# A minibinder against Evansella ComK

Target, competence protein ComK from Evansella: MNEIILENYRINGQTLAILPVYHIDYQSVVMEGSKTIYVKAKPMKLIESACISGGADYNGRRRAVMCQLDIRRKVPIPVNREKDIYAFPTHSPKQYDCHWLFYSQIFCITPHPDNPNKSQITFINERRLELDIAPWLLVKQMYKTGYVKTKFGLELTDLHSSTKML

Starting minibinder: MIYKVFVSLKEISKNKYDLEANAISRDGNGFVIFQKTFKEVEIKGDTFTIDAIFKDVDGKLIEITKHLRLKLKQ

In silico complex, binder last:
Amino acid sequence: MNEIILENYRINGQTLAILPVYHIDYQSVVMEGSKTIYVKAKPMKLIESACISGGADYNGRRRAVMCQLDIRRKVPIPVNREKDIYAFPTHSPKQYDCHWLFYSQIFCITPHPDNPNKSQITFINERRLELDIAPWLLVKQMYKTGYVKTKFGLELTDLHSSTKML
Amino acid sequence: MIYKVFVSLKEISKNKYDLEANAISRDGNGFVIFQKTFKEVEIKGDTFTIDAIFKDVDGKLIEITKHLRLKLKQ
């Protein structure tokens, strides 16, 4: 029964989610691909370190999003645009229960079958995560993050859109 | 059903892009997100069309057509 606990963790293109945990030996659980990684550092430390590795600190990235897009709460962060790493918080980043989810890794968010006020997240690799967070809250964060990614990427103008059920 | 579709491009080489489309919808069972990626898409000029068929969590097929203009940097 040996658990490998890392001091630090480098967020990368396979990172799915960072979960806050209350534990004597570690403070983050990271979902990366098919792996579950236990990390001593708190989730916010992992995000801050990844932002620096991506070329600018967390506060600078946060401020850019706030000022350019008029987003003031639970601000999504373009952690590393070149690697397509965009993360959003589920709560205020200062709250202990704040989870960090990675926009490009999420396939769908549905209500939990046992409780519609809880969420089931399915990642693009078919891995799943259940959160005691209302689905509409997570979808709002997905909308914000999609907007951030669009605005910090190549500029596109929507000329026409249609949806048809087959 | 109402979808919000986010499209992003990453330039791979001249006139070639990796394209990602995320369709976010609300159905009777919750909020559903679909992602589709197109590799090495060639865009002539500054306009293009995305035609994608998504399968929602209930197995229903949804066709999304989106016409877009890429703003060229000058």

The site had two main parts. Binder strands 1 to 3 covered a largely helical surface around target Tyr103 and Pro135 to Lys149, while strand 5 paired with the target's extended tail, Glu155 to Leu166. Below, residues numbered up to 74 are the binder's, and higher numbers are the target's. All structures and binding outcomes were computed rather than measured. Each trial mutated the baseline, the best design up to that point.

## Strands 2 and 3 near target Ser104

The first trial, E20D, shortened a glutamate that formed a salt bridge with target Lys149 but lay close to the like charge of Asp84. With aspartate installed, the binder was predicted to be about equivalent. Both the attraction and the repulsion remained, which probably explained the tie, and the starting design stayed the baseline.

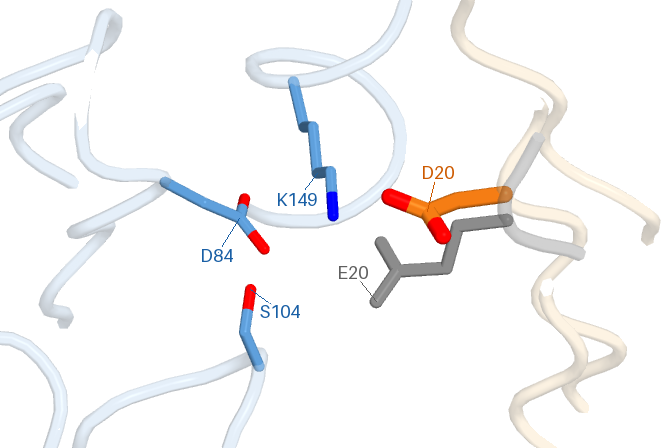
E20D, with the old side chain in gray, the new one in orange, and target Asp84, Ser104 and Lys149 in blue. Throughout, dashed lines are the polar contacts of just the one model drawn; the description keeps to bonds found in a majority of the models.

F38K replaced a strand 3 phenylalanine that had no consistent contact with the target. Predicted binding was judged far better, and this became the baseline. Lys38 only grazed target Asp84, Ser104 and Ile124, but binder Glu20 gained a hydrogen bond to Tyr103 and no longer crowded Asp84. Strand 3 also sat differently, with Phe31 now against target Pro111. The gain may have come from this rearrangement, helped by a positive charge near Asp84.

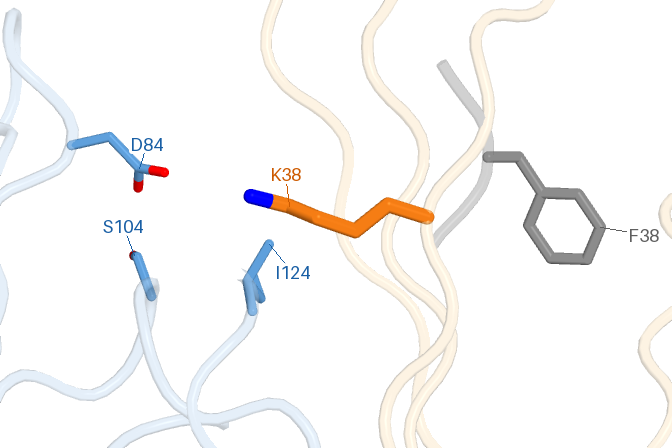
F38K beside target Asp84, Ser104 and Ile124, with the old binder superimposed on the new pose.

## The tail and the surface around target Tyr103

I64V removed a methyl group from a strand 5 residue resting on target Thr163. In the model, the binder held the target about as firmly. Valine only brushed Ser162 and Thr163, so the fuller contact seemed dispensable, although strand 3 contacts shifted too.

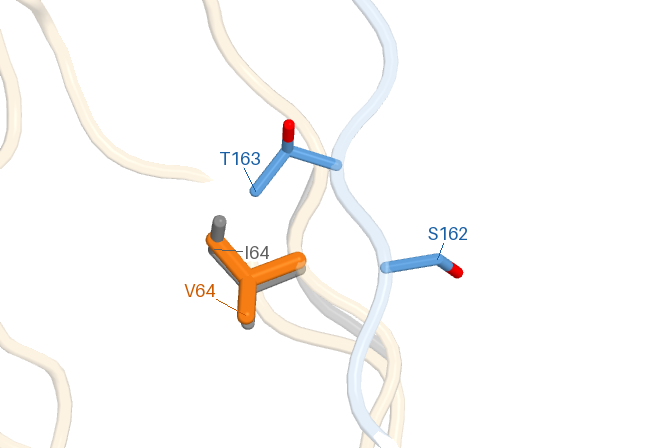
I64V beside target Ser162 and Thr163.

Q35S shortened a strand 3 glutamine that lightly touched target Phe107 and Cys108. The variant was expected to bind far more weakly than the baseline. Serine made no lasting contact, and binder Glu20 and Asn22 both lost their hydrogen bonds to Tyr103, suggesting an indirect effect on how the sheet was seated.

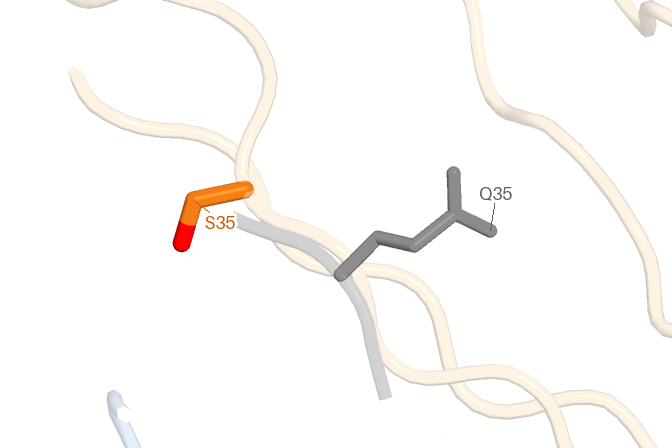
Q35S, with the old binder superimposed on the new pose and no target residue near enough to draw.

N22F put an aromatic ring in place of a strand 2 asparagine that hydrogen-bonded to target Tyr103. It appeared to compromise predicted binding severely. The ring lay against Tyr103, Tyr143 and Gly146, but the hydrogen bond was gone and binder Phe6 lost Gly146. The extra bulk probably disturbed a surface that already fitted.

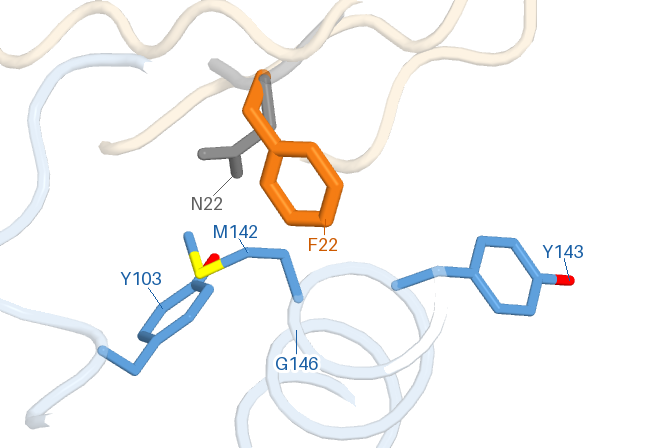
N22F among target Tyr103, Met142, Tyr143 and Gly146.

R69Q changed a strand 5 arginine that paired its backbone with target Thr157 and leaned on Leu159. With glutamine there, the binder was computed to be roughly equivalent. Both contacts survived, and neither apparently needed the charge.

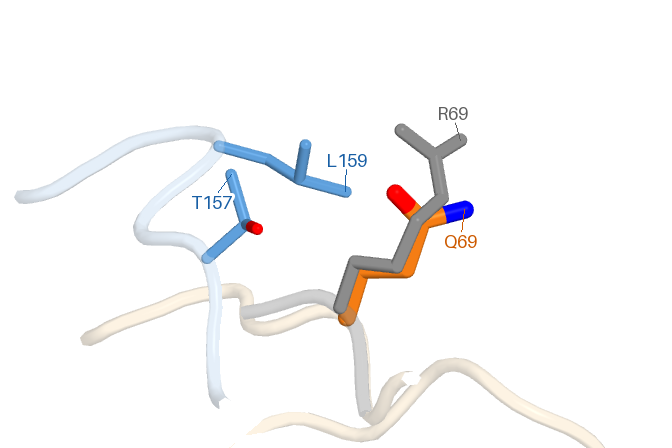
R69Q beside target Thr157 and Leu159.

K60F replaced a strand 5 lysine lying against target Met165. Modelled binding was judged worse than the baseline's. Phenylalanine also lay against Met165, so the contacts did not explain the loss.

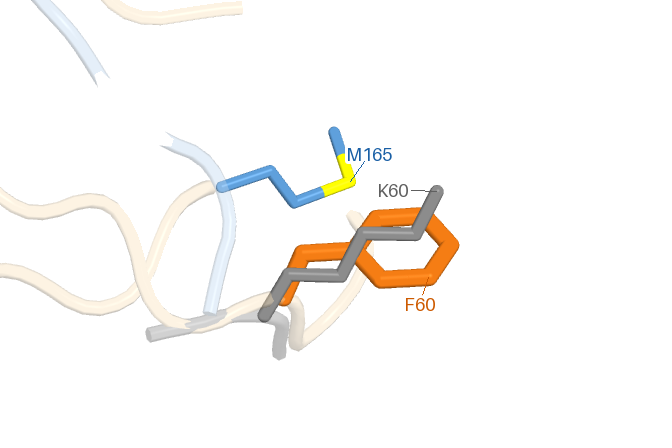
K60F beside target Met165.

K71R altered the loop after strand 5, where lysine met target Glu155 through a backbone hydrogen bond, packing and a salt bridge. The binder was predicted to hold on about as firmly. Arginine kept all but the salt bridge, which therefore seemed to contribute little.

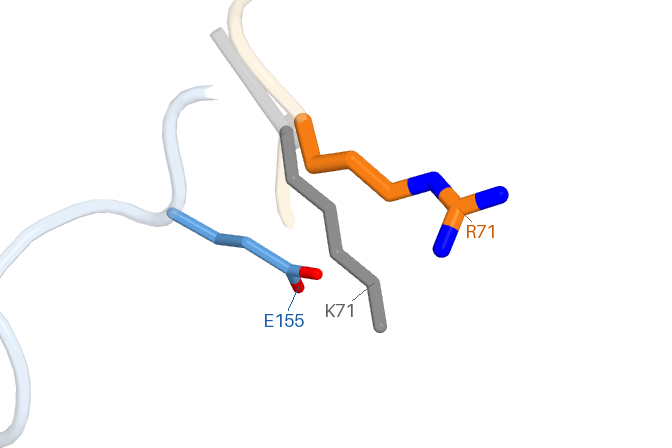
K71R beside target Glu155.

## Strand 1 and the target's Tyr143 helix

K4D reversed the charge of a strand 1 lysine that rested on target Tyr143. This variant was expected to show far weaker binding. Aspartate kept that contact and added a hydrogen bond, but binder Phe34 lost Val139 and Lys36 lost Phe107. A short acid may have satisfied the tyrosine at the expense of strand 3's fit.

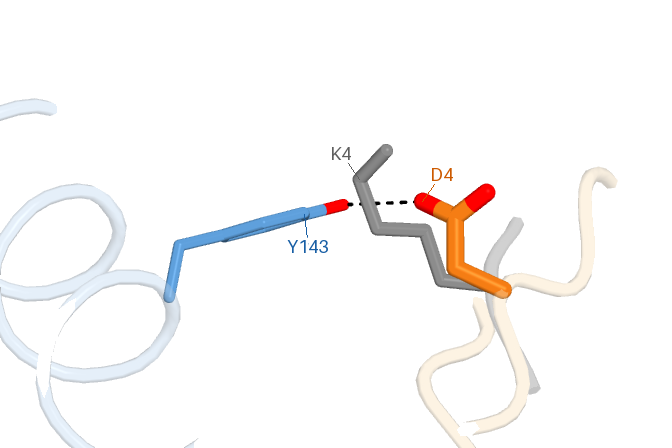
K4D beside target Tyr143, with the old binder superimposed on the new pose.

F6I removed the neighbouring ring, which covered target Tyr143 and Gly146. By the calculation, it badly compromised binding. Isoleucine still reached both, while binder Phe34 lost Ile109. Glycine leaves a shallow hollow on a helix, and a flat ring probably filled it better than a branched chain.

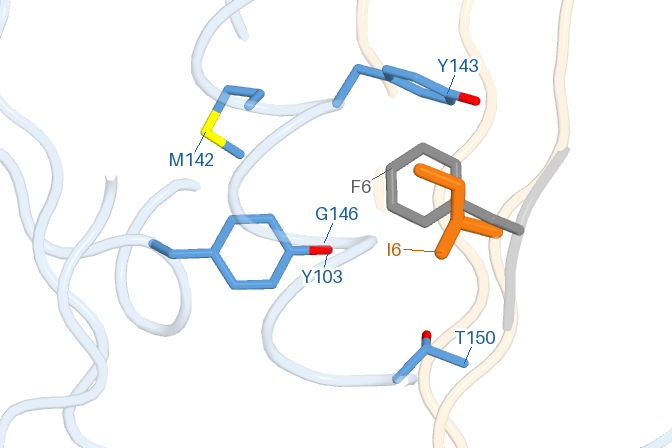
F6I among target Tyr103, Met142, Tyr143, Gly146 and Thr150.

## Strand 3 and the tip of the tail

Q35M gave the glutamine that skimmed target Phe107 and Cys108 a nonpolar replacement of similar length. With methionine installed, the binder was predicted to be far inferior. Met35 grazed only Phe107, while binder Val32 lost Trp136, Phe34 lost Ile109 and Lys60 lost Met165. Since serine had also fared badly, glutamine's combination of length and polarity may have helped position the strand.

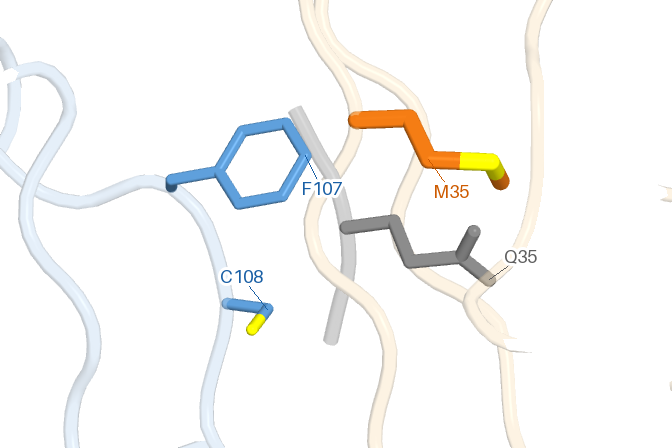
Q35M beside target Phe107 and Cys108.

L61K put a charge on strand 5, where leucine touched target Leu166 and paired with its backbone. Computed binding was judged about equal to the baseline's. Lysine preserved both contacts, its methylene groups presumably standing in for leucine.

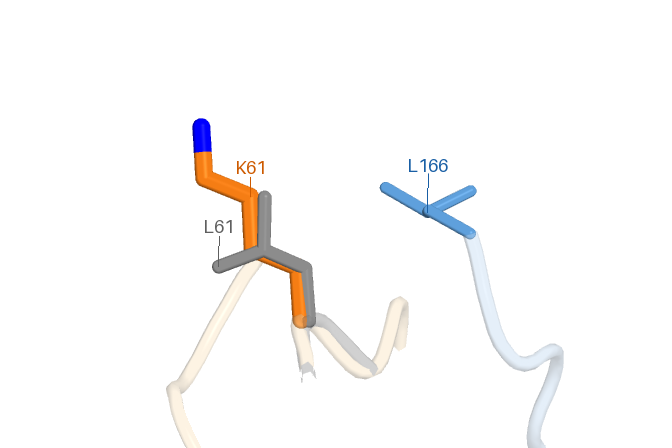
L61K beside target Leu166.

V32P introduced proline into strand 3, where valine nestled against target Pro135, Trp136 and Val139. The modelled binder held the target about as firmly, and the baseline was unchanged. Proline met the same residues, so this pose seemed to accommodate its restricted backbone.

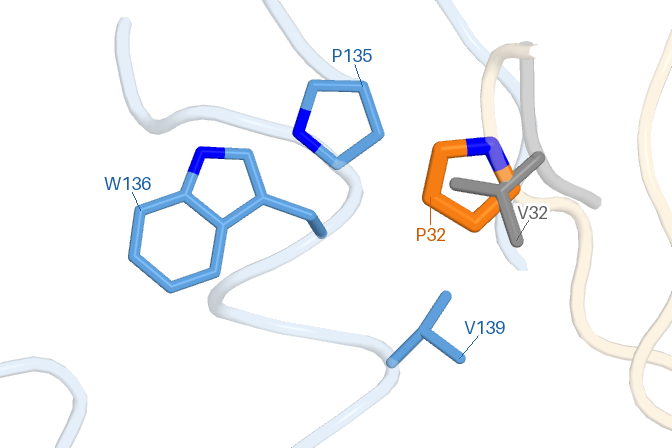
V32P beside target Pro135, Trp136 and Val139.

E63S trimmed a strand 5 glutamate that paired with the backbone of target Lys164 and touched Leu166. Binding was expected to be on par with the baseline. Serine kept both contacts, again suggesting that the main chain did most of the work here.

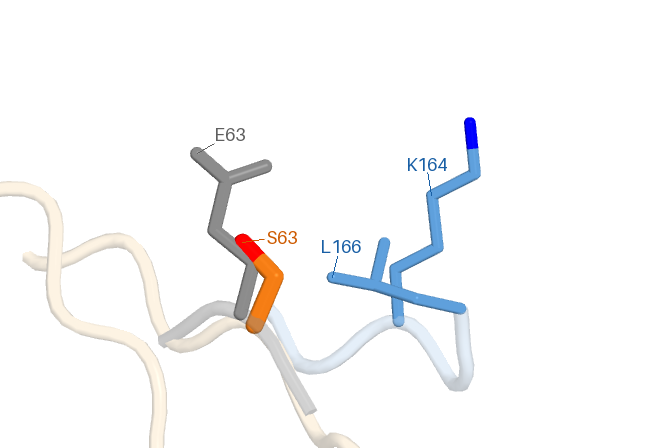
E63S beside target Lys164 and Leu166.

I33L moved the branch point of a strand 3 side chain resting on target Thr110. It appeared to weaken predicted binding. Leucine still touched Thr110, so the contacts offered no explanation, though isoleucine's greater preference for strands may have mattered.

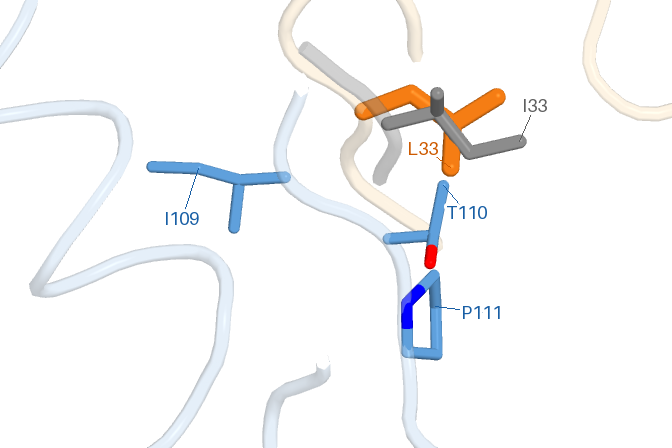
I33L beside target Ile109, Thr110 and Pro111.

I53R replaced a strand 4 isoleucine in contact with target Leu166. With arginine in place, the binder was predicted to be about equivalent. The contact persisted, probably because arginine's aliphatic stem sufficed at the end of the tail.

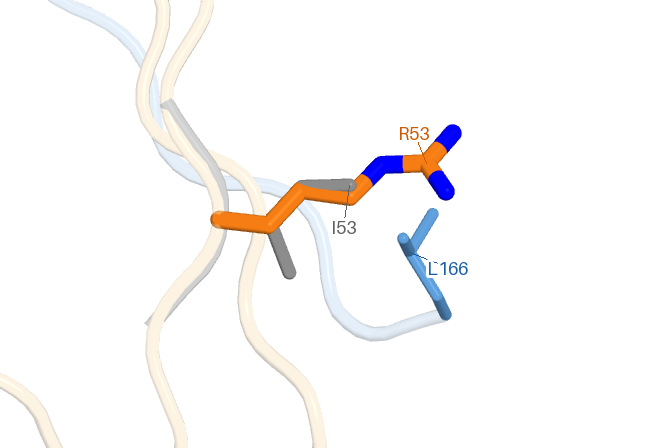
I53R beside target Leu166.

## The nonpolar patches at target Leu154 and Pro135

L9A cut back a strand 1 leucine that pressed against target Leu154 and Leu156. Predicted binding was judged better, and L9A joined F38K in the baseline. Alanine only skimmed those leucines and Lys149. Binder Phe6 now reached Tyr103 and Ser8 hydrogen-bonded to it, while Glu20 left Tyr103 and again lay near Asp84, and Lys10 lost its hydrogen bond to the Glu82 backbone. Removing bulk may have let strand 1 settle more favorably.

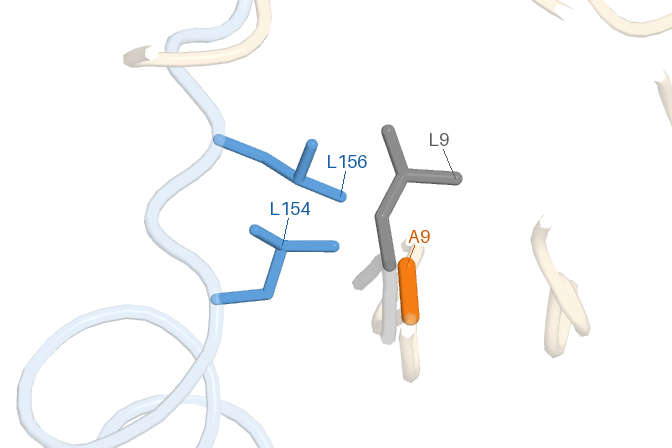
L9A beside target Leu154 and Leu156.

V32P was then tried on this baseline, where valine still met target Pro135, Trp136 and Val139. The binder was predicted to hold the target far less firmly. Proline kept the local contacts, but binder Phe6 and Ser8 lost their new links to Tyr103, and Phe34 lost Ile106. A residue tolerated alongside Leu9 thus seemed incompatible with the fit that Ala9 allowed.

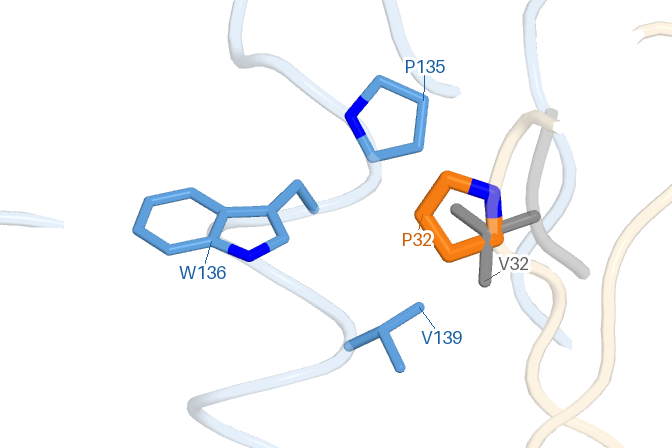
V32P in the Ala9 binder, beside target Pro135, Trp136 and Val139.

## The interface as a whole

The best design carried F38K and L9A and was predicted to bind far better than the start, with a confidently modelled interface.

Final sequence: MIYKVFVSAKEISKNKYDLEANAISRDGNGFVIFQKTKKEVEIKGDTFTIDAIFKDVDGKLIEITKHLRLKLKQ

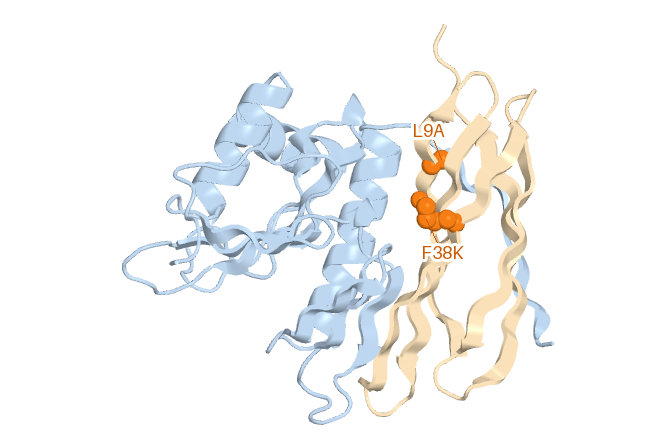
The final complex, with the target in pale blue, the binder in pale orange, and the L9A and F38K side chains as orange spheres.

Along the target's tail, the predictions favored an extended strand, paired through the backbone at binder positions 61, 63, 65, 67, 69 and 71. Side chains there were forgiving wherever tested, although nearby position 60 did better with lysine than phenylalanine.

The helical surface was more selective. The predictions favored an aromatic ring at binder position 6 over target Tyr143 and Gly146, lysine rather than aspartate at 4, a small side chain at 9, and a compact hydrogen-bonding one at 22, which shared Tyr103 with Ser8. On strand 3, Phe34 and Lys36 paired with target Ile109 and Phe107, and the preferred neighbours were the beta-branched Val32 and Ile33, glutamine at 35, and lysine rather than phenylalanine at 38.

The changes to avoid, by these predictions, were a bulky ring at 22, loss of the ring at 6, a short acid at 4, leucine at 33, serine or methionine at 35, and proline at 32 once Ala9 was present. Keeping a residue's own contacts was no guarantee, and the largest predicted effects all came with changes elsewhere in the interface.